User: The target is the heavy-metal-associated domain-containing protein from Hymenobacter.

Target sequence: MAIPPPNVNPNQLVRYVVQIDAMQDTDSIGQVRQLLTELKLLVDRIEPGEVEVAVTHPDSPGQDDIREALLEAGFSVQNITVQTG

Starting minibinder: SERDRYLLFLKKMFIFLEEGGSEEELEKLRKELKEFAKIYPELEELKEVVNASSAEEMIENSEEFMDLMLEIHNKIDEREQ

Here is the predicted structure of the unmutated complex.
């Protein structure tokens, strides 16, 4: 079964909650923050093992693009959850 | 929440920079930015440049404004972490 698409309402806040087990120390947290910022995602919360980003516009990268970019940087993603505000 | 309203405000700013808009729409964003700058002092730099720029200038230089907004947001987020 395909994952339901995120809410595309431009007046509603959509977040991705990304589980990254390898992201445990200050250096890896900083690397992930910088990578997500380069993708123009807003980091709303980041802690060991988990980062939450807010979707800022309709052309923001989707879940597959986020997973791919993190993997290219050496971070395997265990799970991504879509949250709507 | 105030954090959610701030993030929605940033979303509106990114949409304006990506899709364009009128001087009237920009003026509404300037008023919101002024109010958020009272809460988040890091936004004062953004407020100064947005107040000095026309809608046309912001759209023509949208990538630079987006980069500045992202930089300022990360300062806010790091302070609040």

All structures and changes in binding here come from computation, not measurement.

The first design is Glu63→Tyr + Leu70→Val, in binder helix 4. Glu63 forms a salt bridge with target Lys40, and Leu70 rests against target Thr37 and Lys40. How does it fare?

Reply: It ranks worse than the start, which remains the incumbent. Tyr63 finds no lasting partner, Val70 reaches only Thr37, and binder Asn74 loses its hydrogen bond to target Arg33. Taking both an opposite charge and nonpolar cover away from Lys40 probably contributes.

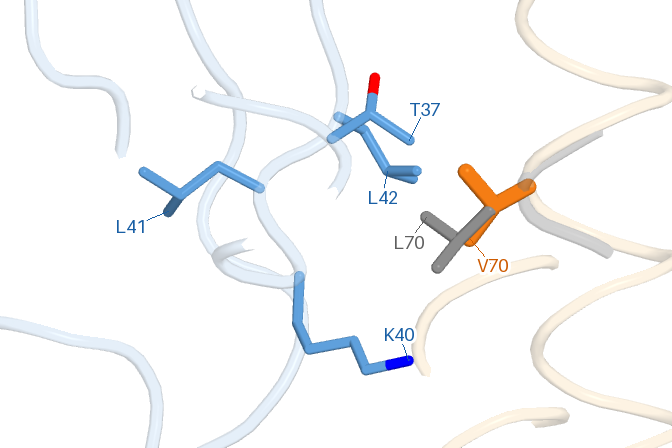
Leu70→Val is shown near target Thr37, Lys40 and Leu42, with the old side chain gray, the new one orange and target residues blue. The close-ups each come from a single predicted structure, whose polar contacts are dashed; some don't hold up in repeat predictions, and the text doesn't count them.

User: What about Asn74→Glu + Asp77→Gln? Asn74 hydrogen-bonds to target Arg33 and Thr37, and Asp77 pairs with Arg33's charge.

Reply: Predicted binding is improved, making this the incumbent. Glu74 only grazes Arg33, but Gln77 hydrogen-bonds to it and lies against target Asp44. Binder Gln81 gains contact with target Arg45, although some contacts with target Lys40 disappear. A neutral amide may suit Asp44's neighborhood better than an acid, but neither replacement is tested alone.

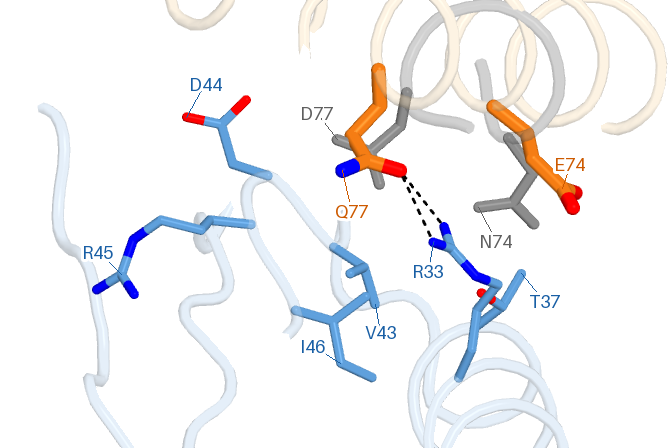
Asn74→Glu + Asp77→Gln is shown with target Arg33, Thr37 and Asp44.

User: On that background, consider Arg5→Glu + Gln77→Ser. Arg5, in helix 1, has no regular target partner, while Gln77 meets target Arg33 and Asp44.

Reply: The pair is predicted to diminish binding. Glu5 makes no stable contact either, and Ser77 keeps the Arg33 hydrogen bond but leaves Asp44. Serine may be too short, though the charge reversal could also matter.

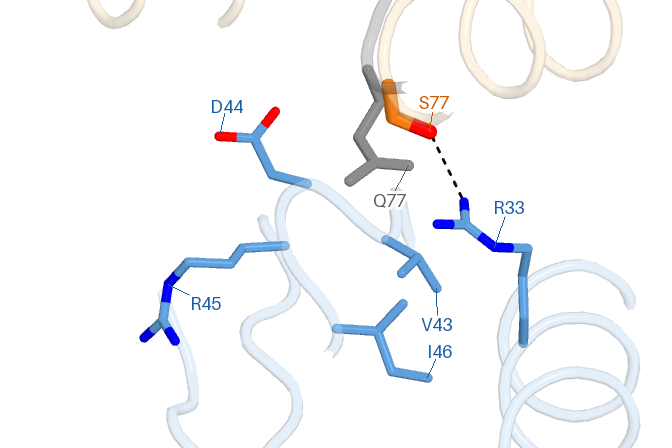
Gln77→Ser appears beside target Arg33 and Asp44.

User: And Leu7→Asn + Lys11→Gln, in helix 1? Leu7 touches target Leu13. Lys11 hydrogen-bonds to the target backbone at Asn9 and Gln12 and lies along Pro10 and Thr56.

Reply: It ranks far worse, and no reliable bound arrangement emerges. New contacts are therefore unknown, but asparagine seems a poor partner for a leucine, and glutamine lacks lysine's reach and charge.

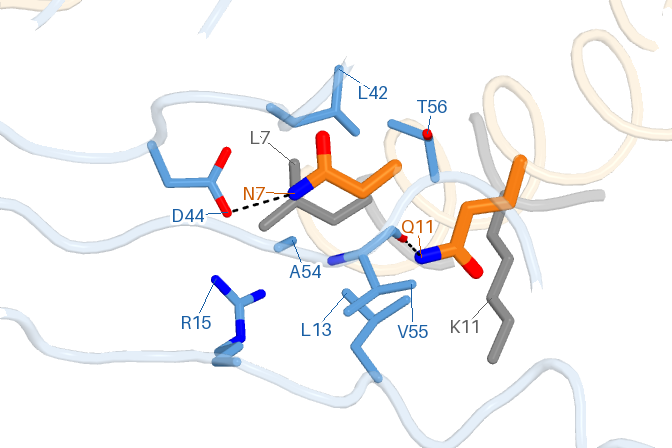
Leu7→Asn + Lys11→Gln is drawn with target Leu13, Leu42 and Thr56.

User: How about Lys11→Met + His73→Asn? Lys11 holds that target loop, while His73, in helix 4, touches target Leu42 and hydrogen-bonds to the Val43 backbone.

Reply: Predicted binding is sharply reduced, and the binder's placement is uncertain. Methionine cannot donate lysine's hydrogen bonds, a plausible cost, but the effects of the two replacements cannot be separated.

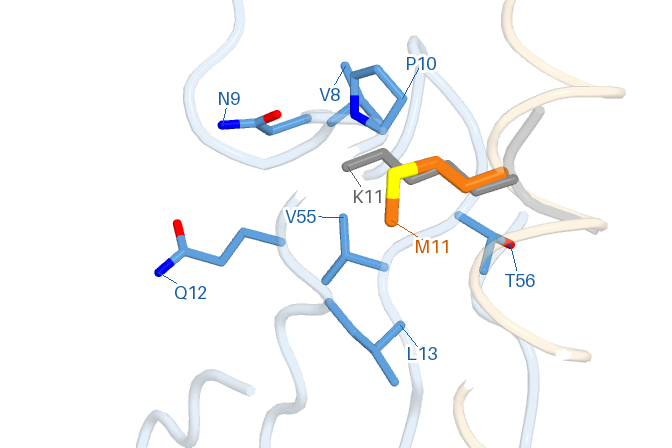
Lys11→Met is shown near target Asn9, Pro10, Gln12 and Thr56.

User: What does Leu7→Tyr + Gln77→Trp do? Leu7 sits against target Leu13, and Gln77 against target Arg33 and Asp44.

Reply: Predicted binding is essentially unchanged, so the incumbent stays. Tyr7 spreads over target Leu13, Arg15, Leu42, Asp44 and Ala54, hydrogen-bonding to Asp44, while Trp77 leans on target Arg33 and Ile46. Binder Phe14 and Glu74 gain contacts as Leu10 and Gln81 lose some. Large rings apparently fit, with gains and losses perhaps cancelling.

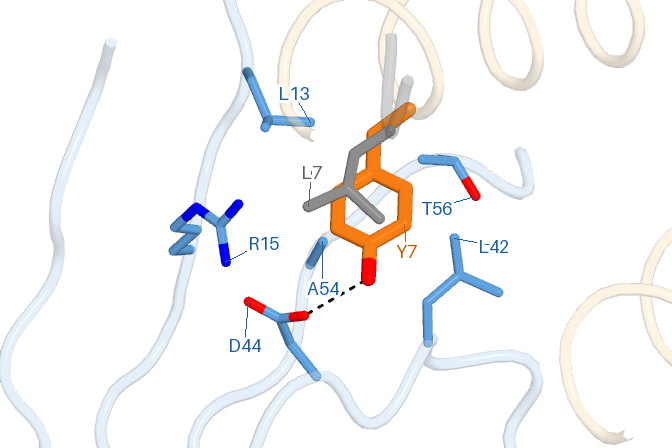
Leu7→Tyr appears among target Leu13, Arg15, Leu42, Asp44 and Ala54.

User: Next is Leu7→Gln + Gln81→Ile. Leu7 contacts target Leu13. Gln81, at the binder's tail, touches target Arg45 and Ile46 and hydrogen-bonds to the latter's backbone.

Reply: This ranks far worse, without a trustworthy docking position. A polar amide again replaces Leu7, suggesting a need for nonpolar bulk there, although isoleucine also lacks Gln81's hydrogen-bonding side chain.

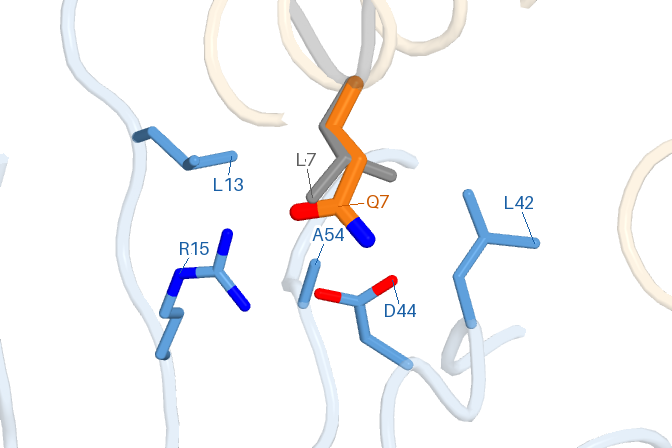
Leu7→Gln, with the variant laid onto the earlier design's pose, is shown near target Leu13 and Leu42.

User: And Leu10→Phe + Gln77→Glu? Leu10, in helix 1, rests on target Leu42, and Gln77 meets target Arg33 and Asp44.

Reply: Predicted binding is reduced. Phe10 still touches Leu42, while Glu77 forms a salt bridge with Arg33 and contacts target Val43. Binder Gln81 leaves target Arg45. Repulsion from Asp44 may offset the bridge, or the ring may fit less well.

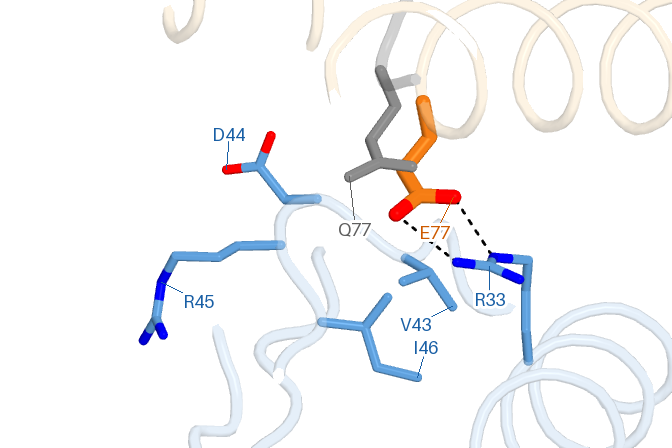
Gln77→Glu is drawn with target Arg33, Val43 and Asp44.

User: What of Met66→Asn + Gln81→Asp? Met66, in helix 4, lies against target His57, and Gln81 against target Arg45 and Ile46.

Reply: The design ranks worse. Asn66 only brushes His57, and Asp81 holds no persistent contact despite the nearby arginine. Both side chains are shorter, so lost reach is a likely cause.

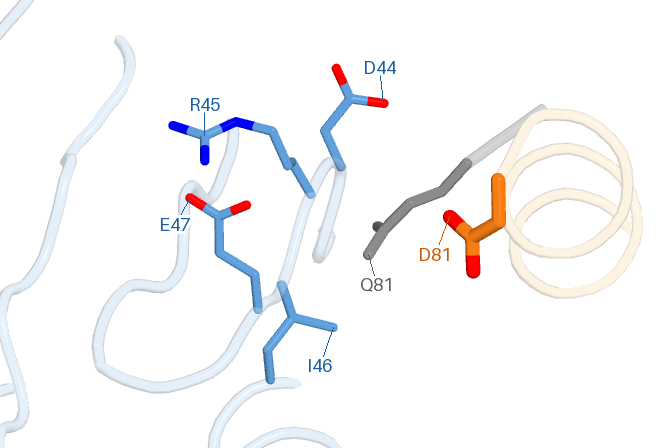
Gln81→Asp is shown with target Arg45, Ile46 and Glu47.

User: Consider Lys12→Met + Phe14→Tyr, in helix 1. Lys12 grazes target Pro10, and Phe14 sits against target Thr56 and His57.

Reply: This is predicted to diminish binding greatly. Met12 has no lasting partner, Tyr14 keeps the same neighbors, and binder Gln81 loses target Arg45. These modest differences do not explain so large a drop.

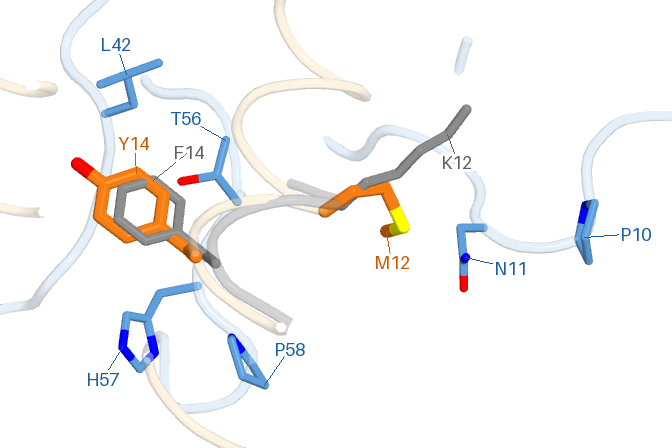
Lys12→Met + Phe14→Tyr appears near target Pro10, Thr56 and His57.

User: How does His73→Asn + Glu78→Ala fare? His73 engages target Leu42 and the Val43 backbone, while Glu78, further along helix 4, scarcely reaches target Arg33.

Reply: It ranks far worse, with no dependable model of the complex. Removing an acid near Arg33 may hurt, or Asn73 may be unsuited to these particular neighbors. The cause remains open.

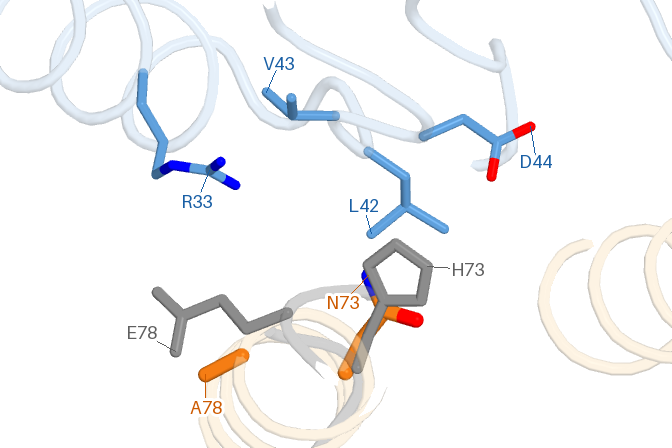
His73→Asn + Glu78→Ala is drawn with target Arg33, Leu42 and Val43.

User: And Glu2→Lys + Lys11→Phe? Glu2, early in helix 1, has no stable target contact, whereas Lys11 bonds to the backbone of target Asn9 and Gln12.

Reply: Predicted binding is greatly reduced, and the binder cannot be placed with confidence. Glutamine, methionine and phenylalanine at binder position 11 all accompany large losses. That suggests lysine's charged tip matters, though each comes with another replacement.

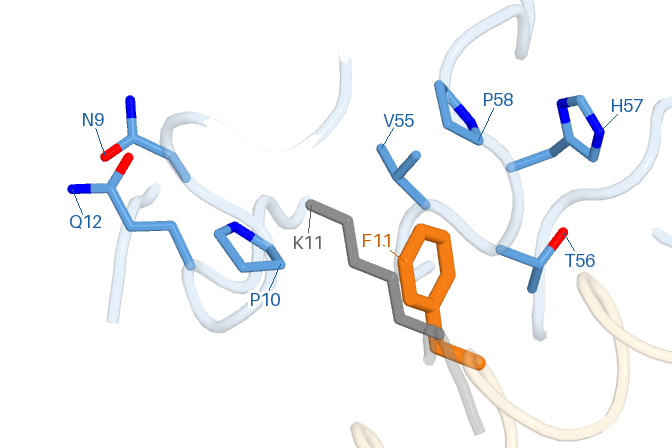
Lys11→Phe is shown beside target Asn9, Pro10, Gln12 and Thr56.

User: What about His73→Asn + Glu74→Asn? His73 meets target Leu42 and the Val43 backbone, and Glu74 skims target Arg33.

Reply: The pair is predicted to boost binding greatly, and this becomes the incumbent, retaining Gln77. Asn73 preserves histidine's contacts, while the restored Asn74 lies against Arg33 and hydrogen-bonds to target Thr37. Binder Glu63 and Asp67 gain salt bridges to target Lys40, and binder Leu7 reaches Leu42. Both earlier Asn73 designs carry Glu74, so the two small amides together may seat helix 4 better, though their individual shares are unknown.

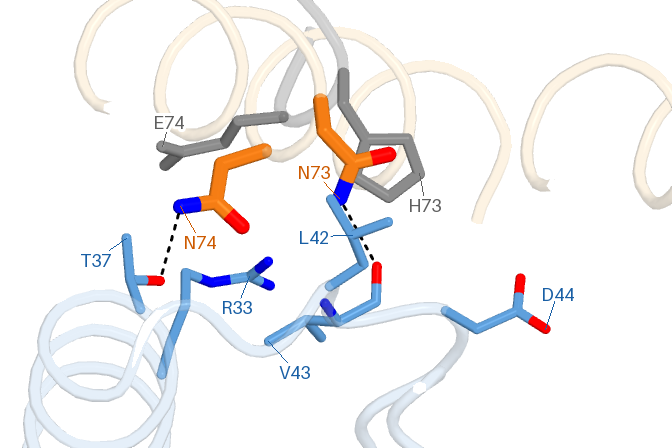
His73→Asn + Glu74→Asn appears with target Arg33, Thr37, Leu42 and Val43.

User: From there, what does Leu10→Ala + Asn73→Gly do? Both old residues touch target Leu42, and Asn73 bonds to the target's Val43 backbone.

Reply: It ranks far worse, and its bound position is unclear. Trimming both side chains probably uncovers Leu42 and removes the hydrogen bond. Glycine may also loosen the helix.

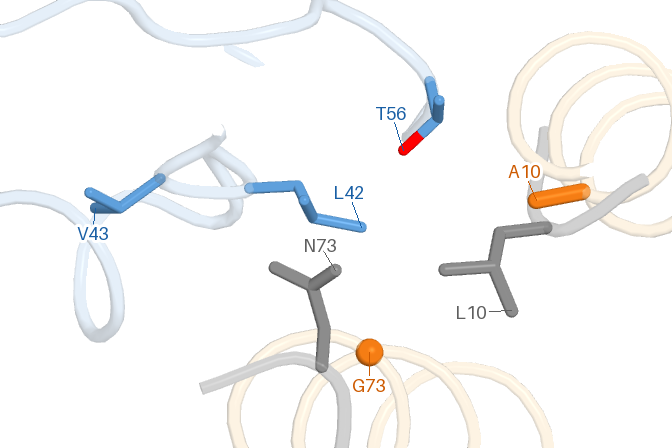
Leu10→Ala + Asn73→Gly is drawn near target Leu42, Val43 and Thr56.

User: And Glu63→Trp + Asn74→Ser? Glu63 pairs with target Lys40, while Asn74 touches target Arg33 and bonds to Thr37.

Reply: Predicted binding is much reduced. Trp63 finds no steady partner, Ser74 only brushes Arg33 and Thr37, and binder Asp67 also loses its bridge to Lys40. Helix 4 seems to lose polar anchoring at two separate points.

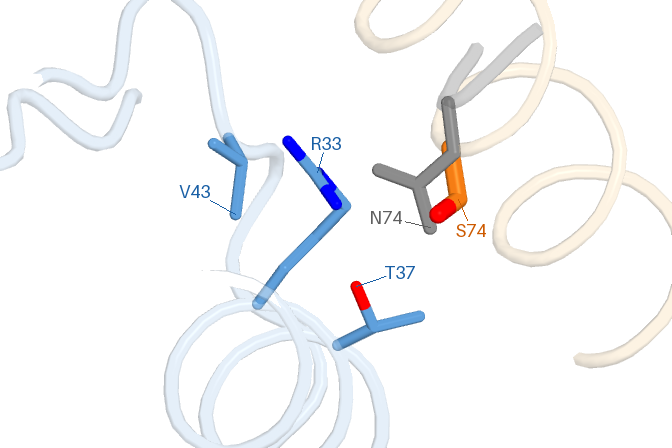
Asn74→Ser is shown with target Arg33, Thr37 and Val43.

User: How about Leu70→Ile + Asn73→Ile? Leu70 covers target Thr37 and Lys40, and Asn73 engages target Leu42 and the Val43 backbone.

Reply: This ranks far worse. The binder shifts, bringing Ile70 to target His57 and separating binder Leu10 and Phe14 from Leu42. Ile73 touches Leu42 but cannot make the hydrogen bond. That loss, along with isoleucine's branching close to the backbone, may upset the fit.

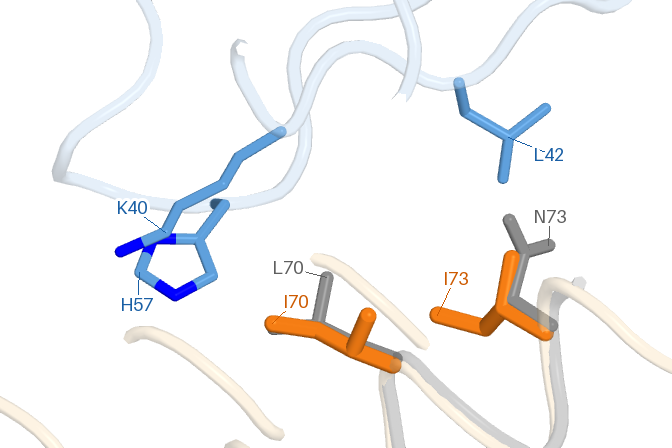
Leu70→Ile + Asn73→Ile, with the old binder laid onto the new pose, appears near target Lys40, Leu42 and His57.

User: Consider Arg3→Thr + Asp4→Glu, in helix 1. Arg3 forms a salt bridge with target Asp44, and Asp4 forms one with target Arg15 while touching Leu13.

Reply: These are predicted to diminish binding substantially. Thr3 hardly reaches Asp44, and Glu4 merely grazes target Leu13 and Gly85. Losing both bridges is the likely cost, and keeping a negative charge does not by itself preserve the pairing with Arg15.

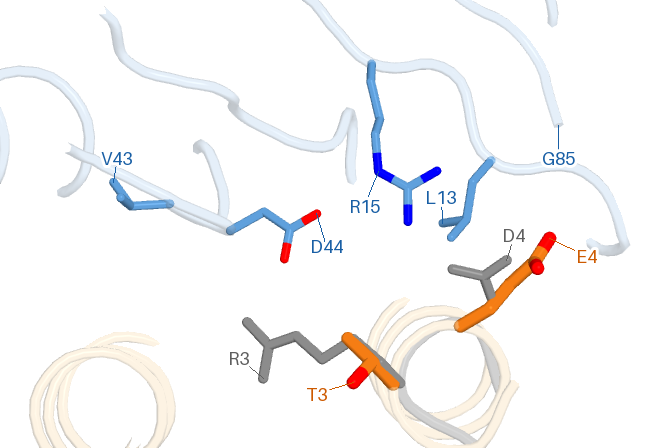
Arg3→Thr + Asp4→Glu is drawn with target Leu13, Arg15, Asp44 and Gly85.

User: And Leu10→Val + Gln77→Met? Leu10 rests on target Leu42, while Gln77 hydrogen-bonds to target Arg33 and touches Val43 and Asp44.

Reply: The design ranks far worse. Val10 still meets Leu42, but binder Phe14 no longer does, and Met77 only skims glutamine's former partners. Looser contact at both sites probably contributes.

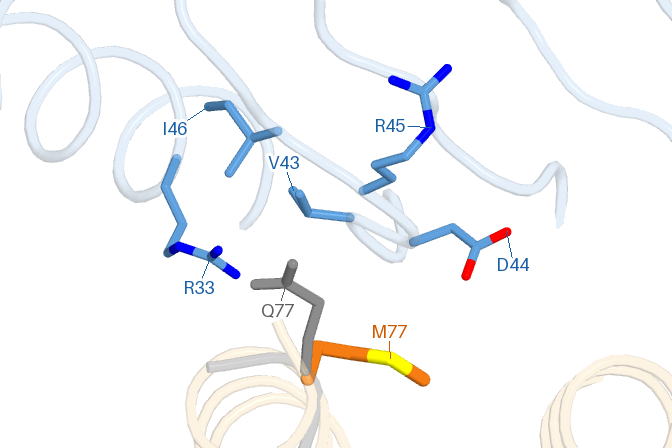
Gln77→Met is shown beside target Arg33, Val43 and Asp44.

User: Which design ranks best overall?

Reply: The incumbent, which differs from the start by His73→Asn + Asp77→Gln, with binder position 74 back at asparagine. It ranks far better than the start, and its interface is predicted with confidence.

Its sequence: SERDRYLLFLKKMFIFLEEGGSEEELEKLRKELKEFAKIYPELEELKEVVNASSAEEMIENSEEFMDLMLEINNKIQEREQ

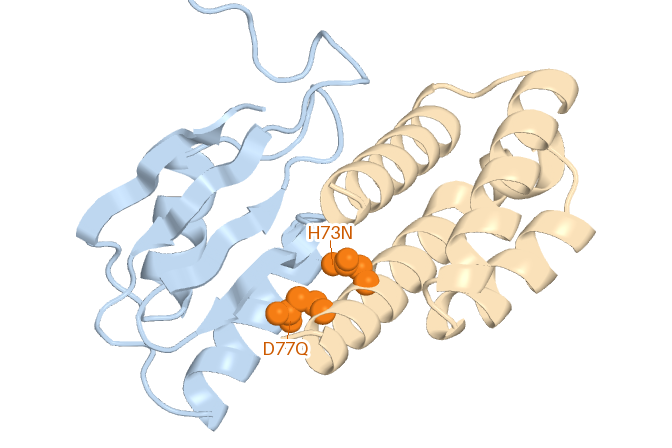
The whole final complex shows the target in pale blue, the binder in pale orange and the side chains that differ from the start as orange spheres.

User: What does this target want from a binder?

Reply: The predictions favor nonpolar cover for target Leu13 and Leu42, supplied by binder Leu7, Leu8, Leu10 and Phe14. Around it, they favor binder Lys11 reaching the backbone of the target's Asn9 to Gln12 loop, and matched charges: binder Arg3 and Asp4 opposite target Asp44 and Arg15, binder Glu63 and Asp67 opposite target Lys40, and binder Glu78 opposite target Arg33.

They also favor binder Leu70 against target Thr37 and Lys40, followed by neutral amides of suitable length. Binder Asn73, Asn74, Gln77 and Gln81 hydrogen-bond to target Val43, Thr37, Arg33 and Ile46, respectively.

Because replacements come in pairs, rules for single positions are inferences. Still, the predictions argue against amides at binder position 7, replacing Lys11, trimming the side chains around target Leu42, giving up the salt bridges of helix 1, and placing an acid at binder position 77, beside target Asp44.